Designing an antibody Fv against an actinomycete nitroreductase

The starting design is an antibody Fv that sits across helices and loops of a nitroreductase from Actinomycetes. Every structure here is modelled, and every verdict on binding comes from calculation rather than experiment.

Target sequence: MTSIGARALRTRWFVRSPIPLFRAGLGFLFGGRLLLLQHTGRKSGEPRYVALETVERPDLNRVIIASGFGRSSQWFRNLQADPRCRVWIGFDRDRPATARVLTPQESVAVLDRYRREHPKAYAELAGVIEESTGLPIDQIPYLELTLDR

Starting design: VH: DVQLQESGPSLVKPSQTLSLTCSVTGDSISSDAWSWIRKFPGNRLEYMGYVFSPAVTFYNPSLKSRISITRDTSKNQYYLDLNSVTTEDTATYYCANGKLDYWGQGTLVTVSA VL: DIVLTQSPATLSVTPGNSVSLSCRASQSINQYLHWYQQKSHESPRLLIKFVSQLLSGIPSRFSGSGSGTDFTLSINSVETEDFGMYFCQQSYDQPWTFGGGTKLEIK

Numbering runs sequentially along each chain. Binder residues carry VH or VL, and unprefixed residues belong to the target. VH A33, VH Y50, VH F52 and VH V56 cover a hydrophobic stretch including L21, L26 and L29, while VH K99 reaches F28 and F91. VL meets more polar ground, with CDR-L1 at R57, E117 and H118, and CDR-L3 at R12, G32 and R33. Each design is compared with the incumbent, the best so far, and its substitutions carry forward only if it takes that place.

What happens when VH V56M, VH G98L and VL Y92S are combined?

Result: Predicted binding is far weaker. In the incumbent, VH V56 contacts L21, VH G98 grazes F28 and L29, and VL Y92 lies against G32, R33 and H118. The new design cannot be placed reliably, and no single substitution can be blamed.

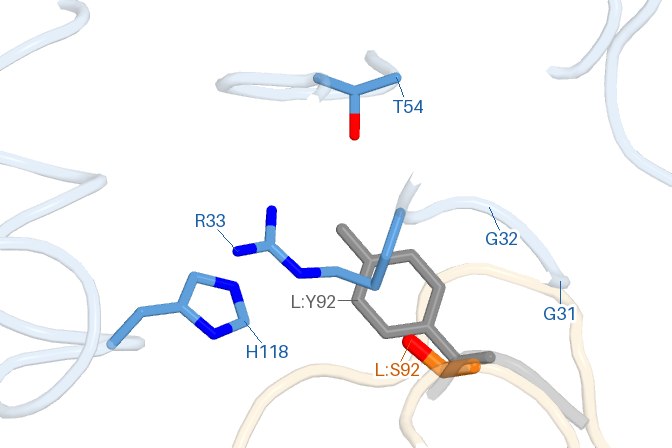
VL Y92S is laid onto the incumbent's pose, with the old side chain gray, the new one orange and target residues, including G32, R33 and H118, blue. Dashes in these pictures mark polar contacts in a single prediction; the text follows the consensus of the predictions, so the two can differ.

What does VH G98Q do alone in CDR-H3?

Result: It scores far below the incumbent. Glycine only skims F28 and L29, and with glutamine no dependable binding arrangement emerges. A side chain here may crowd the interface or distort the loop.

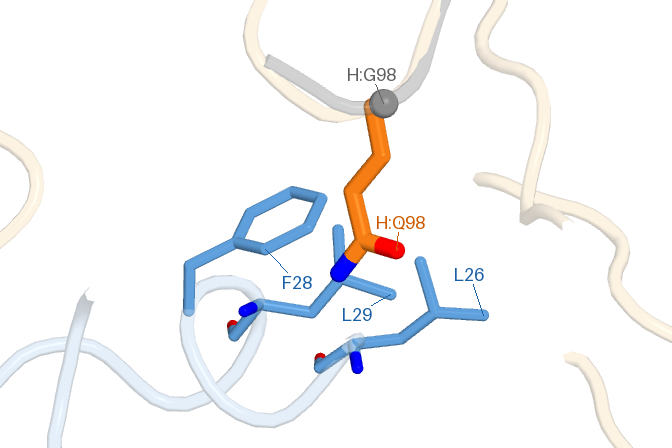
VH G98Q is laid onto the incumbent's pose beside target L26, F28 and L29.

How does VL Q31M fare in CDR-L1?

Result: Predicted binding is essentially unchanged. Glutamine hardly reaches L60, whereas methionine rests against R57 and L60, and VL K49 picks up F91. These added contacts bring no clear advantage, so glutamine stays.

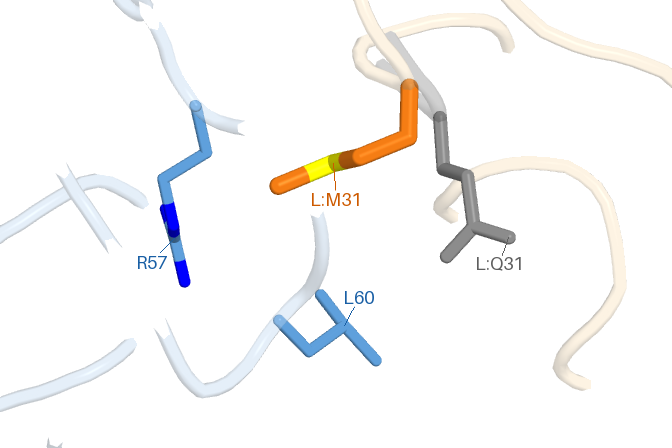
VL Q31M is shown with target R57 and L60.

And VL S28R, in the same loop?

Result: The design scores about level with the incumbent. Arginine keeps serine's contact with E117 and adds a salt bridge to it. The cost of desolvating and ordering a long charged side chain may cancel the attraction.

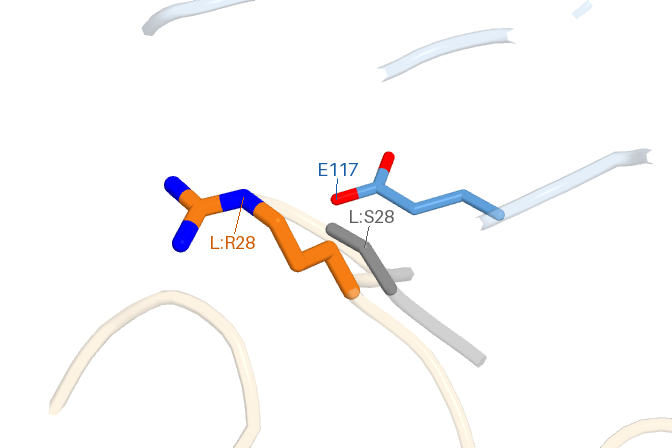
VL S28R is shown with target E117.

What follows from VH A33S, VL D93S and VL W96F together?

Result: They are expected to reduce affinity sharply. Beforehand, VH A33 contacts L29, VL W96 contacts F28 and L29, and VL D93 forms salt bridges with R12 and R33. Afterward the placement is uncertain. Lost charge pairing and poorer hydrophobic packing could both contribute.

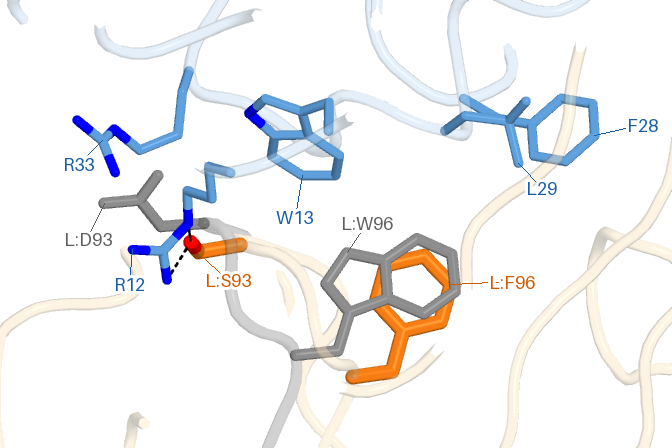
VL D93S and VL W96F appear with target R12, F28, L29 and R33.

How about VH G98A with VL D93L and VL Q94L?

Result: Predicted binding is reduced. Leucine can reproduce neither the salt bridges of VL D93 nor the hydrogen bond from VL Q94 to the L29 backbone, and alanine adds bulk near F28. With no trustworthy model of the complex, these remain possible causes only.

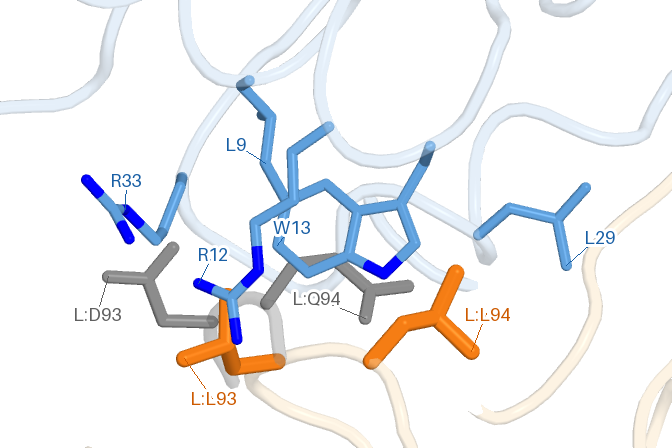
VL D93L and VL Q94L appear with target R12, W13, L29 and R33.

What does VL Q94Y do in CDR-L3?

Result: It underperforms in silico. Glutamine lies against W13 and hydrogen bonds to the L29 backbone, while the tyrosine design finds no convincing fit. The rigid ring may be too large here.

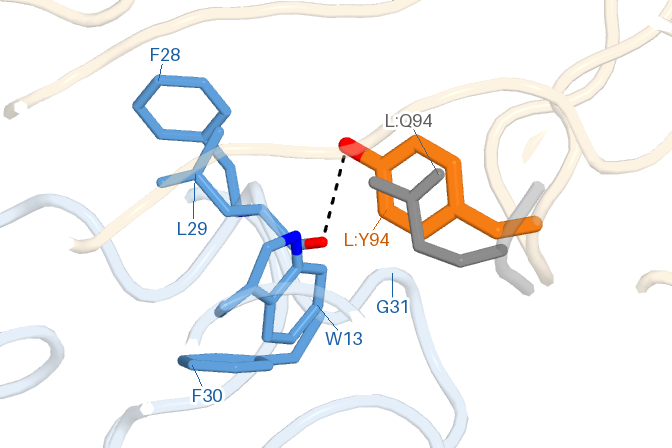
VL Q94Y is shown with target W13 and F28 through G31.

What does VL N30Y do in CDR-L1?

Result: Predicted binding is far stronger, and this design becomes the incumbent. Asparagine contacts R57 and hydrogen bonds to its backbone. Tyrosine instead bonds to the V55 backbone and lies against E56, R57 and H118. Next door, VL Q31 gains hydrogen bonds to the backbones of R57 and P58. Farther off, VH V56 gains V15 and VL W96 loses L29. The ring probably fills space that asparagine leaves open, with its hydroxyl anchoring the loop to the target's main chain.

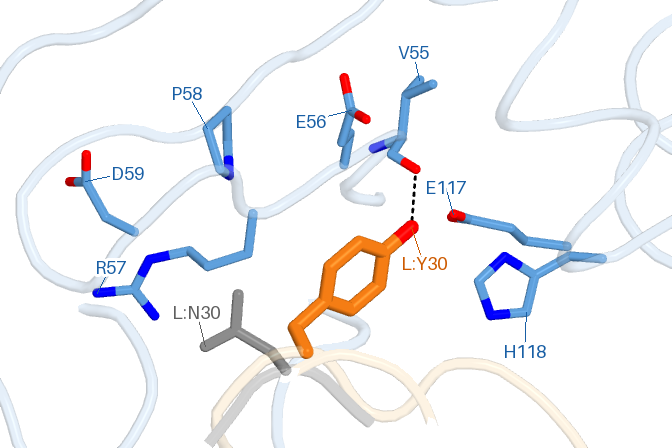
VL N30Y is shown with target V55, E56, R57, P58 and H118.

With VL Y30 carried forward, what is the effect of VL Q94L?

Result: Expected affinity hardly moves, so the substitution is not kept. In this incumbent, glutamine hydrogen bonds to the L29 backbone and, through its own backbone, to R12. Leucine trades these bonds for contact with W13, and VL W96 gains G31. Nonpolar packing seems to offset the polar losses.

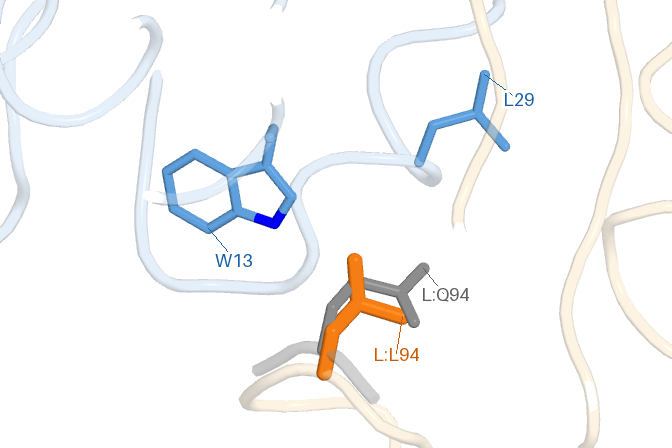
VL Q94L is shown with target W13 and L29.

What if an acid becomes an amide, as in VL D93N?

Result: Predicted binding is weaker. Asparagine still touches R33, but the salt bridges to R12 and R33 disappear, along with the VL Q94 bond to R12 and the VH V56 contact with V15. Since the side chains are nearly the same shape, the negative charge is probably what matters beside these arginines.

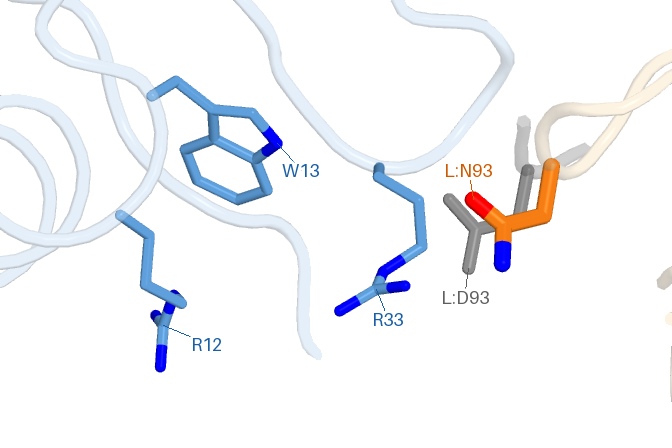
VL D93N is shown with target R12, W13 and R33.

How does VH D32E, a longer acid in CDR-H1, compare?

Result: It scores below the incumbent. Both side chains make only glancing contact with L26 and F28, so the contacts do not explain the drop.

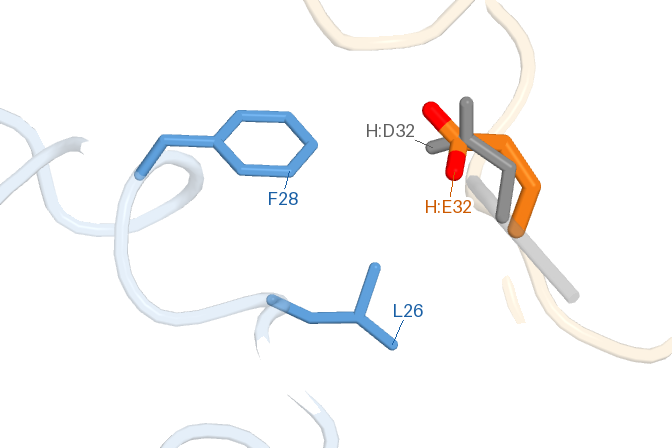
VH D32E is shown with target L26 and F28.

What does VL Y92S do on its own?

Result: Predicted binding is greatly reduced. Tyrosine lies against G32, R33 and H118 and shares a main-chain hydrogen bond with G32, whereas the serine design cannot be positioned with confidence. Serine has the same backbone atoms, which suggests that the ring supplies important packing and may hold that bond in place.

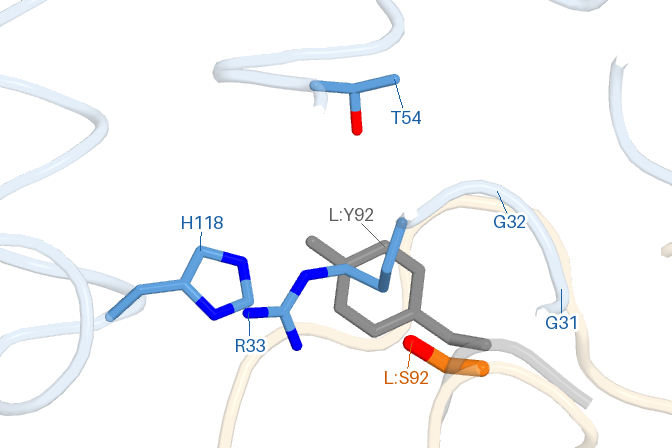
VL Y92S is shown with target G32, R33, T54 and H118.

Suppose VL Y32S, VL F50M and VL Y92H come together. What then?

Result: The design underperforms badly in silico. VL S32 loses tyrosine's packing and hydrogen bond with R57 and scarcely reaches G32. VL M50 keeps F91 but loses L60, and VL H92 retains only R33. New contacts from VL H34 to F91 and VL W96 to L29 do not compensate. Lost aromatic surface is a plausible cause, though each substitution's share is unknown.

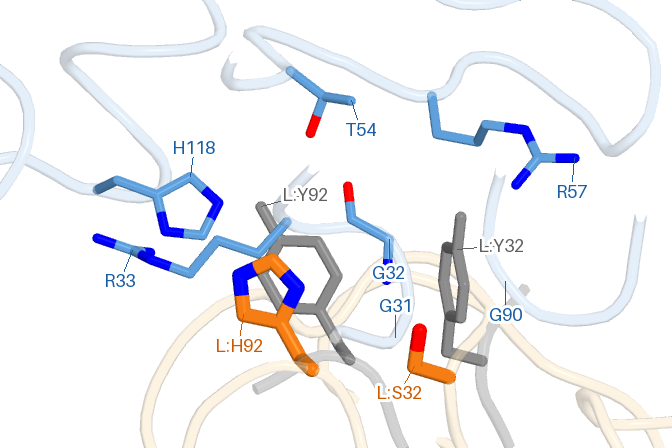
VL Y92H and VL Y32S appear with target G32, R33, R57 and H118.

Where do VL F50L, VL S91T and VL D93N leave the design?

Result: This set is expected to reduce affinity. VL L50 preserves the contacts with L60 and F91, and VL T91 gains a main-chain hydrogen bond with G32, which serine only brushes. VL N93 again loses the salt bridges, which may be enough to explain the decline, given its effect alone.

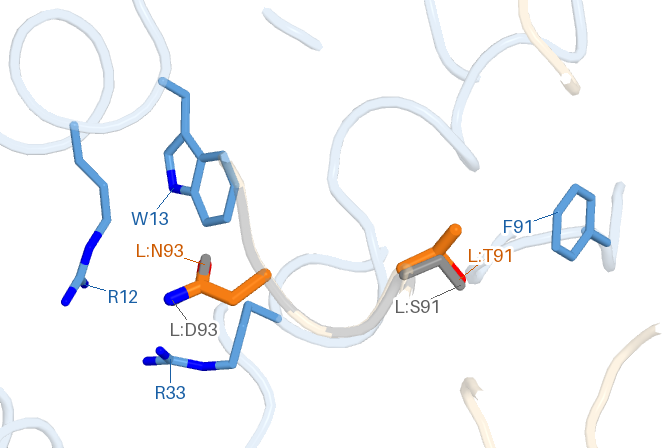
VL D93N and VL S91T appear with target R12, W13, R33 and F91.

And what of VH F52Y, VL S91A and VL Q94L?

Result: Predicted binding is improved, and all three join VL Y30 in the new incumbent. VH Y52 contacts L21 and L26 as phenylalanine does, VL A91 remains at the fringe of G31 and G32, and VL L94 again exchanges hydrogen bonds for W13. VL W96 gains L29 and G31, while VH V56 loses V15 and VL Q31 loses its bond to P58. VL Q94L was neutral alone, so the gain presumably involves the other substitutions or the combination, but the contacts do not settle which.

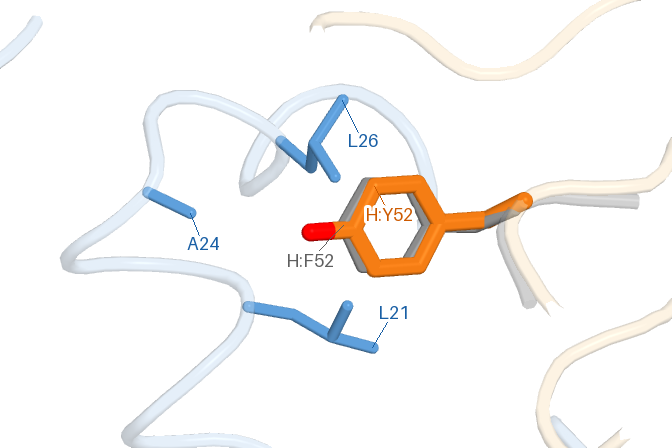
VH F52Y is shown with target L21, A24 and L26.

What happens with VH Y52S in CDR-H2?

Result: Predicted binding is about the same, and the incumbent stands. Serine only grazes L21, L26 and L29, giving up tyrosine's packing against the first two, and VH F58 loses F14. A ring here appears dispensable, in contrast to the one at VL Y92.

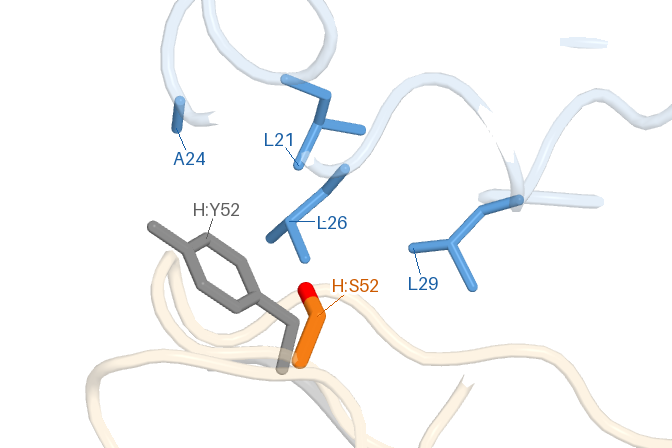
VH Y52S is shown with target L21, A24, L26 and L29.

The best design overall carries VH F52Y, VL N30Y, VL S91A and VL Q94L. Its interface is modelled with confidence, and its predicted binding is far stronger than that of the starting design.

Final design: VH: DVQLQESGPSLVKPSQTLSLTCSVTGDSISSDAWSWIRKFPGNRLEYMGYVYSPAVTFYNPSLKSRISITRDTSKNQYYLDLNSVTTEDTATYYCANGKLDYWGQGTLVTVSA VL: DIVLTQSPATLSVTPGNSVSLSCRASQSIYQYLHWYQQKSHESPRLLIKFVSQLLSGIPSRFSGSGSGTDFTLSINSVETEDFGMYFCQQAYDLPWTFGGGTKLEIK

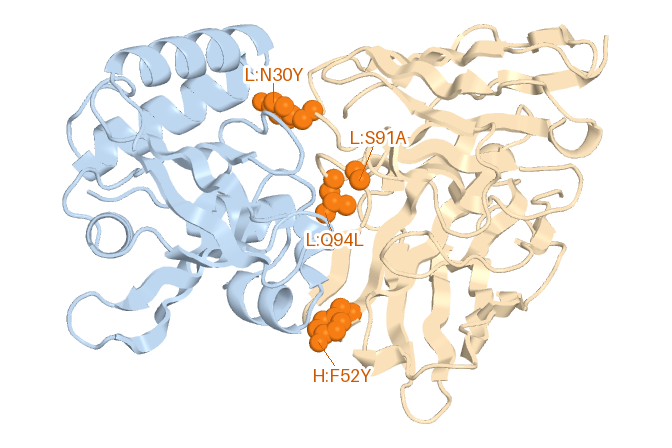
The whole final complex shows the target in pale blue, the binder in pale orange and the side chains that differ from the start as orange spheres.

Against this target, the predictions favor an interface carried by VL tyrosines and an acid. VL Y30 reaches the V55 backbone, R57 and H118, VL Y92 lies along G32 and R33, and VL D93 pairs with R33. VL Y32 and VL F50 also look worth keeping, though they were changed only in groups. Around this core, the models place nonpolar surface from VH and VL W96 over the target's leucine-rich stretch.

The predictions leave room for glutamine or leucine at VL 94, tyrosine or serine at VH 52, and some variation at VL 28 and VL 31, where added contacts bring no clear gain. They favor keeping VH G98 and VH D32, and avoiding tyrosine at VL 94, a small side chain at VL 92 and loss of the negative charge at VL 93.